# A minibinder for cystatin-A3 from Dictyosteliaceae

Target sequence: MTGGISPHPINATPEIQEITNTVKEQLEKKLGTNYSIFQAISYKKQLVNGMNYFIKVKTDNGYDHIRVYEAFKGTPNLVSVQQHKSLEDDITYF

Starting binder sequence: GEESEEDVSEEERARDEAEWQRENLQLIKLLIKQARAQGDGELDAVVNMYFKHFDDDFVREILAQ

Structure prediction before any mutation:
């Protein structure tokens, strides 16, 4: 019961930045680091039982792609991360 | 070979996005049906998220069914 990932990257919006900020501490704890720069650049989305977001994030050390799950009722939660990305790397399903 | 993403017109991107919305149509209808059966404010939560991510006309048409 899942849709496909959206076909083209969407420029980040204030709403996507808010989602990104919500999972920032989760990611920092997972990686054992602290970020001064944590800016959403673009994303793709996938309809599930809620919404998955695949977000390209500019950090102090370059770019990460993060997967975030937002249930219909609830707050966004970090699912996984791909580190060591470039600005030019396409967002793919992971 | 195929043309790169840079050669895709805004019209082609819009068509791909519209197709993506239509591909989700059956899943959206199923999730609305499940939310109606669940009760407890599930439908409101589903609808609120859909208005964030799909065109208003698309969502309203589905709800009218």

Every structure and outcome here is a computer prediction, with no laboratory measurement behind it.

## The binder's second helix

The binder's His53 packs against target Met51 and Tyr53, hydrogen-bonds to that tyrosine, and makes a backbone hydrogen bond with target Lys45. How would p.His53Trp change the interaction?

It is predicted to weaken it, so the starting sequence remains the working design. Tryptophan reaches target Ile16 and Tyr43 but loses the backbone hydrogen bond, which its bulk may pull out of line.

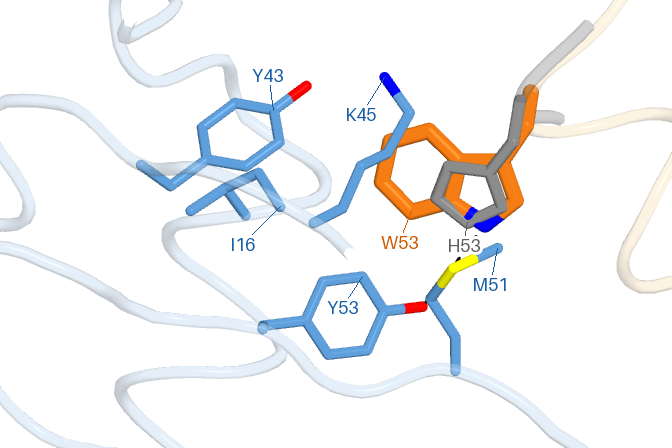
Binder mutation p.His53Trp, with the old side chain gray, the new one orange, and target residues including Lys45, Met51 and Tyr53 blue. The close-ups each come from a single predicted structure, whose polar contacts are dashed; the discussion ignores those that don't recur across predictions.

Binder Met49 lies across target Gly50, Met51, Glu70 and Phe72. Is binding lower or higher after p.Met49Ile?

Lower, by prediction. Isoleucine loses Gly50 while keeping the other neighbors, probably because a shorter, branched side chain lacks methionine's reach.

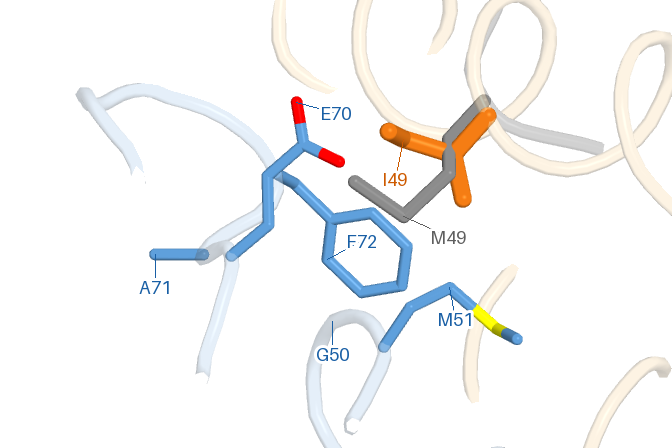
The p.Met49Ile site beside target Gly50, Met51, Glu70 and Phe72.

Binder Glu42 rests against target Lys73 and forms a salt bridge with it. True or false: the p.Glu42Met candidate binds less tightly than the working design?

False; it is predicted to bind more tightly and becomes the working design. Methionine still meets Lys73, and binder Phe54 gains contact with target Leu47. Nonpolar packing along the lysine's carbon chain may be worth more than the charge pair.

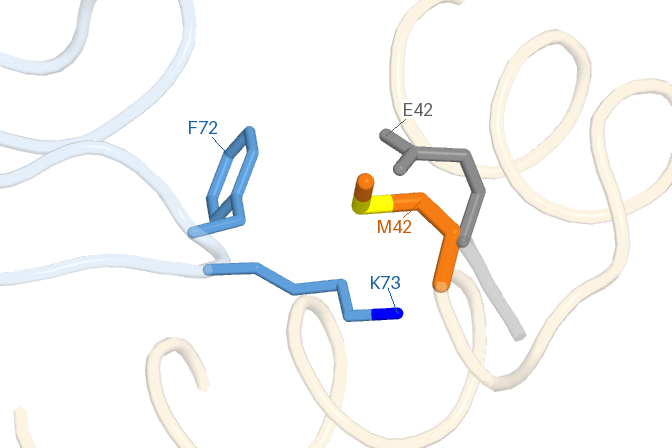
The p.Glu42Met site with target Phe72 and Lys73.

## The rim of the interface

Leu30, in binder helix 1, has no stable target contact in the working design. If we make p.Leu30Lys, do we lose affinity?

Yes, predicted affinity falls sharply. The lysine touches target Met1, while binder Leu31 loses target Phe72, suggesting that the new side chain disturbs nearby hydrophobic packing.

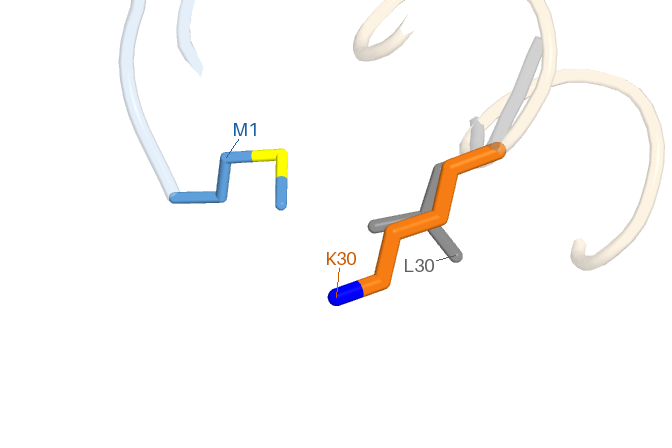
The p.Leu30Lys site next to target Met1.

Glu11, earlier in the same helix, makes no lasting contact with the target. Does p.Glu11Ala improve binding, or is it a liability?

It is a predicted liability. Alanine makes no lasting contact either, yet binder Lys52 loses its packing and salt bridge with target Glu15. Local contacts do not explain this distant effect.

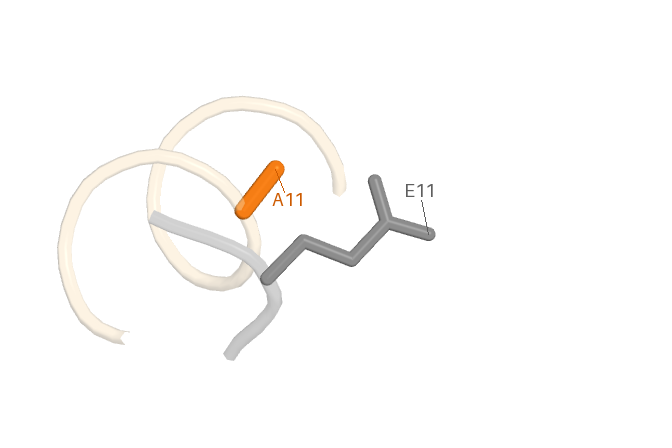
The p.Glu11Ala site, with no target residue near enough to draw.

Lys52, in binder helix 2, lies against target Glu15 in a salt bridge. What would p.Lys52Ser do to the interaction?

It is expected to weaken it. Serine has no steady partner, and binder Ala45 loses target Lys73. Reaching Glu15 probably takes a long, positively charged side chain.

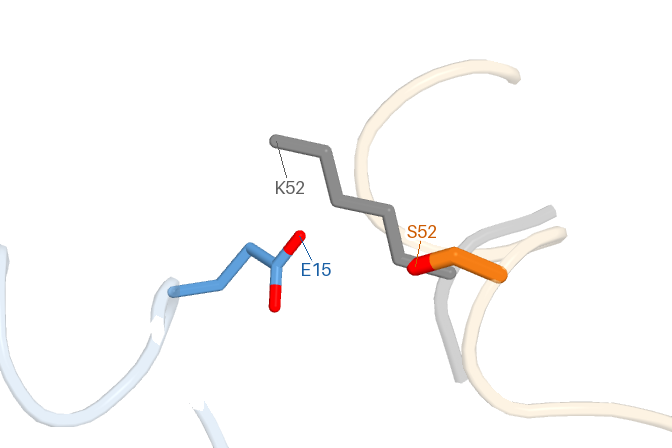
The p.Lys52Ser site with target Glu15.

## The nonpolar faces of the helices

Leu31, in binder helix 1, touches target Leu47 and Phe72. Does p.Leu31Met leave binding lower or higher?

Much lower, in the prediction. Methionine keeps Phe72 but loses Leu47. Leucine's forked end seems to span these hydrophobic residues better than an unbranched chain does.

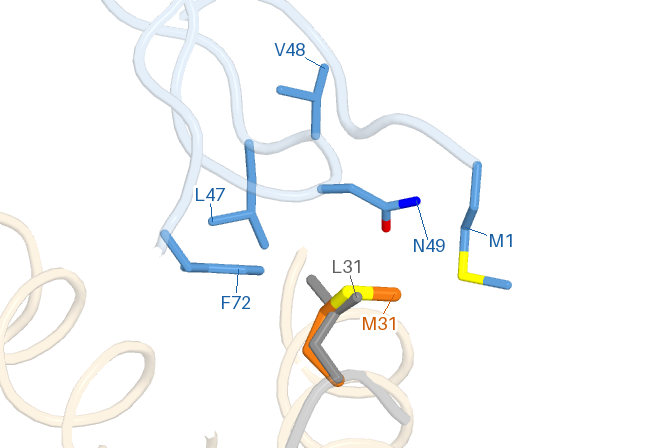
The p.Leu31Met site among target Met1, Leu47, Asn49 and Phe72.

One turn away, binder Leu27 nestles against target Met1, Thr2 and Leu47. True or false: the p.Leu27Ile candidate binds less tightly than the working design?

True; modelled binding is far weaker. Isoleucine keeps the same neighbors and binder Glu17 gains target Pro7, but binder Lys52 parts from target Glu15. Branching close to the backbone may shift how the helix sits, though the local contacts reveal no cause.

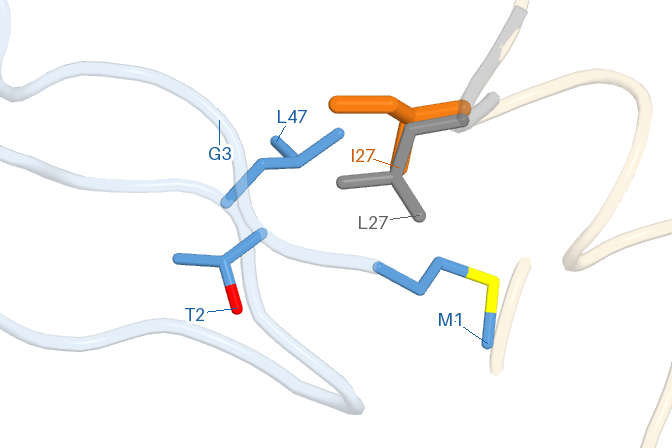
The p.Leu27Ile site with target Met1, Thr2, Gly3 and Leu47.

Val46, in binder helix 2, sits against target Phe72. Does making p.Val46Phe cost affinity?

Yes, computed affinity falls. Phenylalanine still touches Phe72, but binder Tyr50 no longer does, and the binder's Lys52 salt bridge breaks. Binder Phe54 moves from target Leu47 to Lys45 and Met51, while binder Trp20 gains target Ile5. The larger ring appears to force a less favorable arrangement.

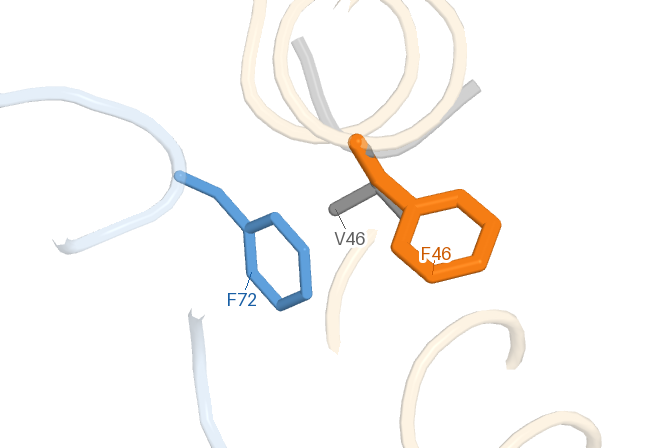
The p.Val46Phe site beside target Phe72.

Binder Met49 still spans target Gly50, Met51, Glu70 and Phe72. Is p.Met49Lys an improvement or a liability?

It is a large predicted liability. Lysine forms a salt bridge with Glu70 but gives up Gly50 and Met51. Binder Tyr50 loses target Phe72, and binder His53 loses its hydrogen bonds. Together with the isoleucine result, this suggests the position needs both length and nonpolar character.

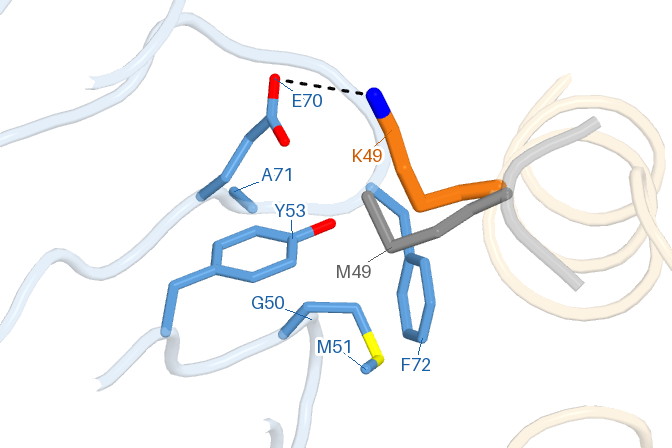
The p.Met49Lys site among target Gly50, Met51, Glu70 and Phe72.

## The N-terminal regions

Trp20, in binder helix 1, hydrogen-bonds to the backbone of target Gly4 and covers target Ser6, Pro7 and Lys45. How would p.Trp20Gln alter the interaction?

It is predicted to weaken it greatly. Glutamine preserves the hydrogen bond and the Pro7 contact but loses Ser6 and Lys45, and binder Lys52 separates from target Glu15. The broad indole ring probably supplies packing that a hydrogen bond cannot replace.

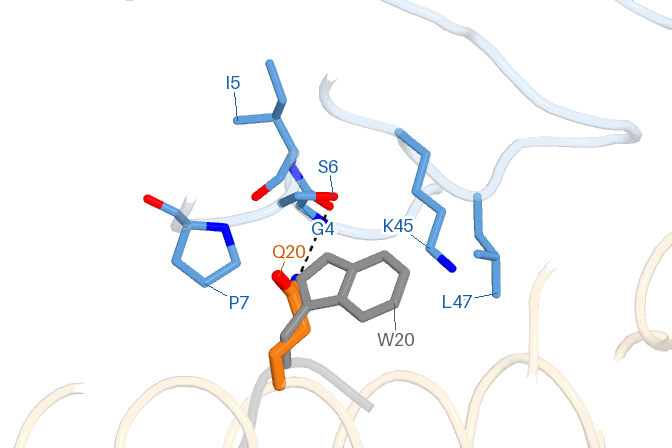
The p.Trp20Gln site with target Gly4, Ser6, Pro7 and Lys45.

Glu5, in the binder's opening loop, touches target Pro9 and lies near the like charge of target Asp90. Is binding lower or higher with p.Glu5Ile?

Predicted binding is lower. Isoleucine removes the like-charge pairing but holds no steady target contact, so losing Pro9 may outweigh any relief from repulsion.

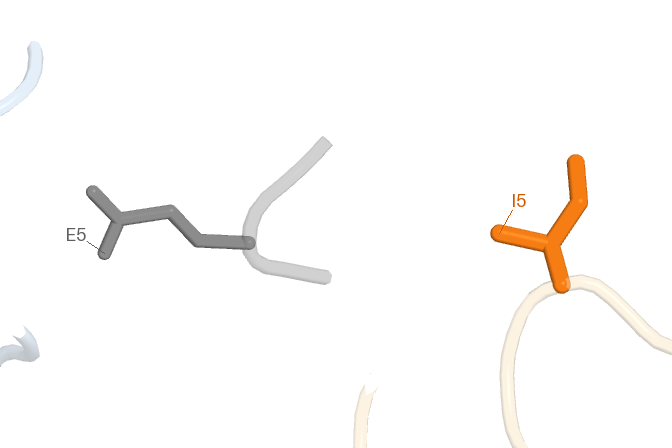
The p.Glu5Ile site, with the old binder laid onto the new pose and no target residue close enough to draw.

Binder Leu27 still meets target Met1, Thr2 and Leu47. True or false: the p.Leu27Arg candidate holds the target less tightly than the working design?

True, and by a wide predicted margin. Arginine only grazes Leu47 and loses Met1 and Thr2, while binder Ala45 loses target Lys73. A long, charged side chain probably fits poorly in this largely nonpolar spot.

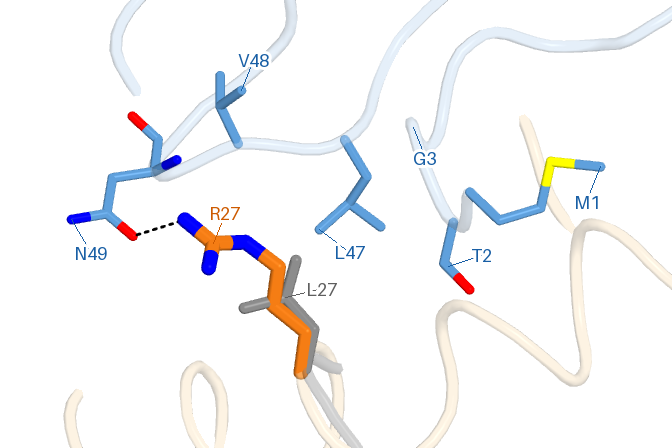
The p.Leu27Arg site with target Met1, Thr2, Leu47 and Asn49.

## The end of helix 2 and other edges

Binder Glu5 touches target Pro9 near Asp90, and binder Lys52 pairs with target Glu15. If we make p.Glu5Asp and p.Lys52Arg together, do we lose affinity?

No, predicted affinity rises, and both mutations enter the working design. Asp5 keeps the same neighbors. Arg52 forms salt bridges with target Glu15 and Glu70 and hydrogen-bonds to target Tyr53, although binder Phe54 loses target Leu47. Arginine's broad charged group plausibly suits these acidic partners, but neither mutation is tested alone, so the credit cannot be assigned.

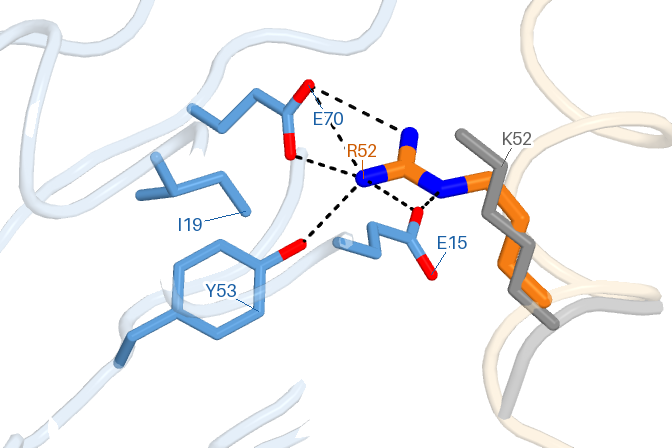
The p.Lys52Arg site among target Glu15, Ile19, Tyr53 and Glu70.

Binder His53 now touches target Lys45, Met51 and Tyr53, with its backbone hydrogen bond to Lys45 and its hydrogen bond to Tyr53 intact. Does p.His53Asn help binding or hinder it?

It is predicted to help and joins the working design. Asparagine keeps all those interactions. Binder Phe54 regains target Leu47 as binder Ile28 loses it, and binder Arg52 loses its hydrogen bond to target Tyr53. A compact, neutral amide may make histidine's bonds with less crowding.

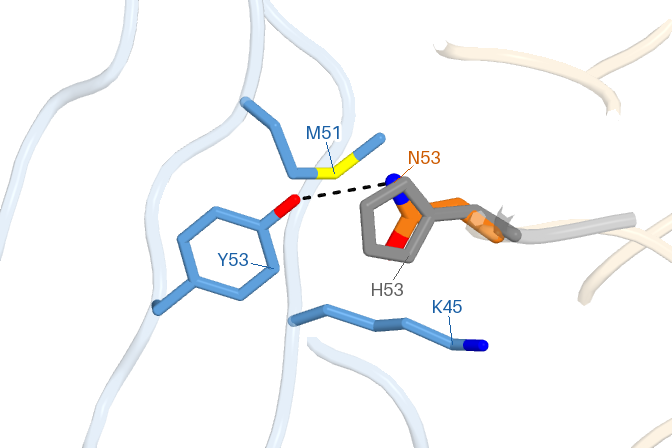
The p.His53Asn site beside target Lys45, Met51 and Tyr53.

On helix 1, binder Leu30 now just brushes target Met1. How would p.Leu30Val affect the interaction?

It likely wouldn't; predicted binding is about the same, and the working design keeps leucine. Valine makes no stable target contact. The earlier loss with lysine therefore seems to reflect what lysine introduces more than the removal of leucine.

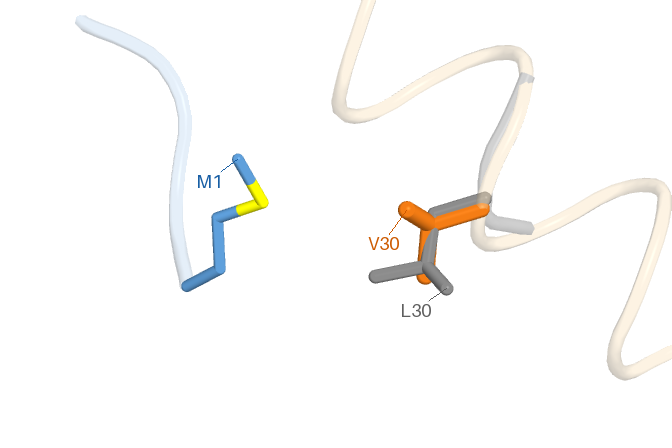
The p.Leu30Val site with target Met1.

Binder Asn53 lies against target Lys45, Met51 and Tyr53, hydrogen-bonding with the lysine and the tyrosine. Is binding lower or higher after p.Asn53Asp?

Far lower, as modelled. Aspartate trades those interactions for a salt bridge with Lys45 and a hydrogen bond to target Tyr43. Binder Ile28 and Arg52 recover target Leu47 and Tyr53, respectively. However, binder Asn24 loses target Leu47, binder Tyr50 loses target Phe72, and Arg52 loses its salt bridge with target Glu15. Since the side chain hardly changes in size, its charge probably drives the rearrangement.

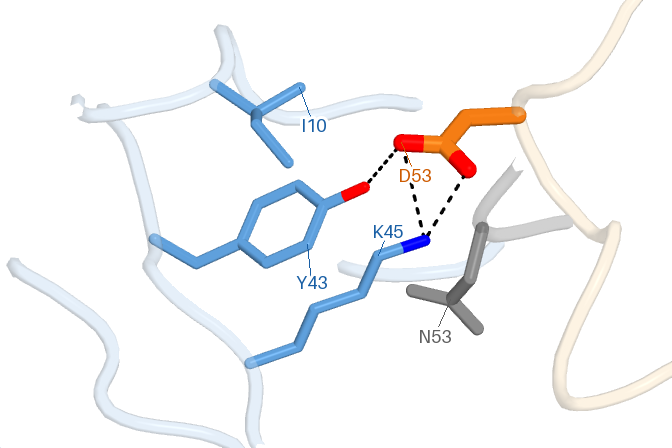
The p.Asn53Asp site with target Ile10, Tyr43 and Lys45, the old binder laid onto the new pose.

In helix 1, binder Asp16 touches target Pro7 and hydrogen-bonds to target His8, while binder Leu31 spans target Leu47 and Phe72. True or false: the candidate with p.Asp16Gln and p.Leu31Ser binds less tightly than the working design?

True; computed binding is weaker. Gln16 keeps His8 but loses Pro7, and Ser31 only skims Phe72. Binder Leu27 and Phe54 both lose target Leu47. Thinner hydrophobic packing is a likely cause, though the effects of the mutations cannot be separated.

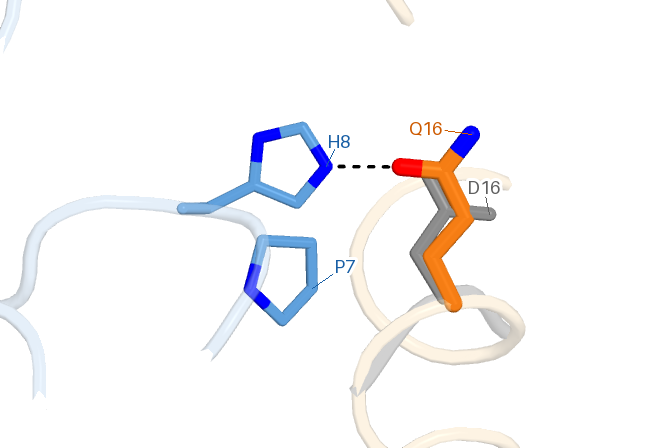
The p.Asp16Gln site beside target Pro7 and His8.

Neither Glu3 in the binder's opening loop nor Asn48 in its second helix has a steady target contact. Do we lose affinity with p.Glu3Pro and p.Asn48Thr together?

No, predicted affinity is roughly kept, and the working design stays as it is. Pro3 makes only glancing contact with target Glu88, and Thr48 has no steady partner, which suggests that both positions are peripheral.

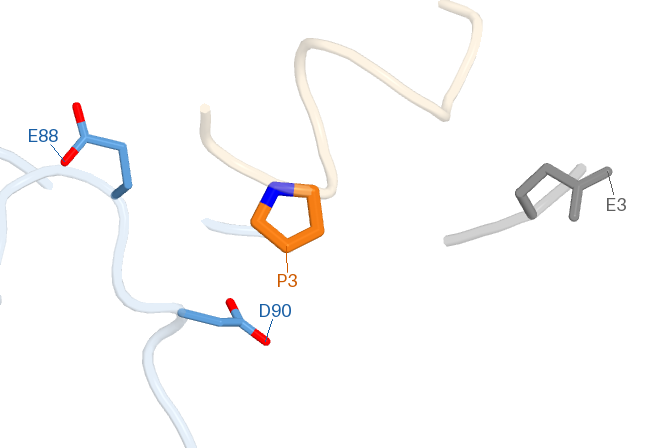
The p.Glu3Pro site with target Glu88 and Asp90, the old binder laid onto the new pose.

## The interface as a whole

The best design carries p.Glu5Asp, p.Glu42Met, p.Lys52Arg and p.His53Asn. It is predicted to bind far better than the starting design, and its interface is modelled with confidence.

Final binder sequence: GEESDEDVSEEERARDEAEWQRENLQLIKLLIKQARAQGDGMLDAVVNMYFRNFDDDFVREILAQ

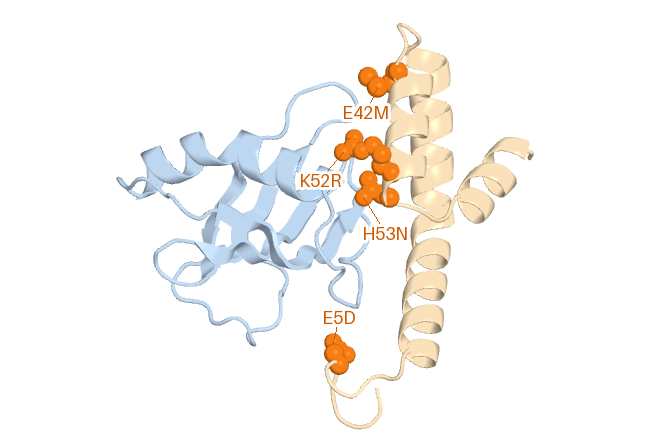
The final complex, with the target pale blue, the binder pale orange, and side chains that differ from the start as orange spheres.

The predictions favor a closely fitted hydrophobic surface over target Leu47, Met51 and Phe72. On the binder, this means leucines at 27 and 31, a small valine at 46 and a long, uncharged methionine at 49, with Tyr50 alongside. Binder Trp20 supplies a broad ring and a hydrogen bond to the target's N-terminal stretch, and methionine is preferred to glutamate at 42, against target Lys73.

Among the polar contacts, they favor a compact, neutral hydrogen-bonding residue at binder position 53 and a long, positive one at 52, facing target Glu15 and Glu70. Acidic residues at binder positions 5 and 16 maintain contact along target Pro7 to Pro9.

They argue against positive charge at binder positions 27, 30 and 49, negative charge at 53, and bulkier rings at 46 or 53. Even conservative swaps at 27, 31 and 49 lower predicted affinity, and a new salt bridge appears to be a poor trade when it displaces existing packing and hydrogen bonds.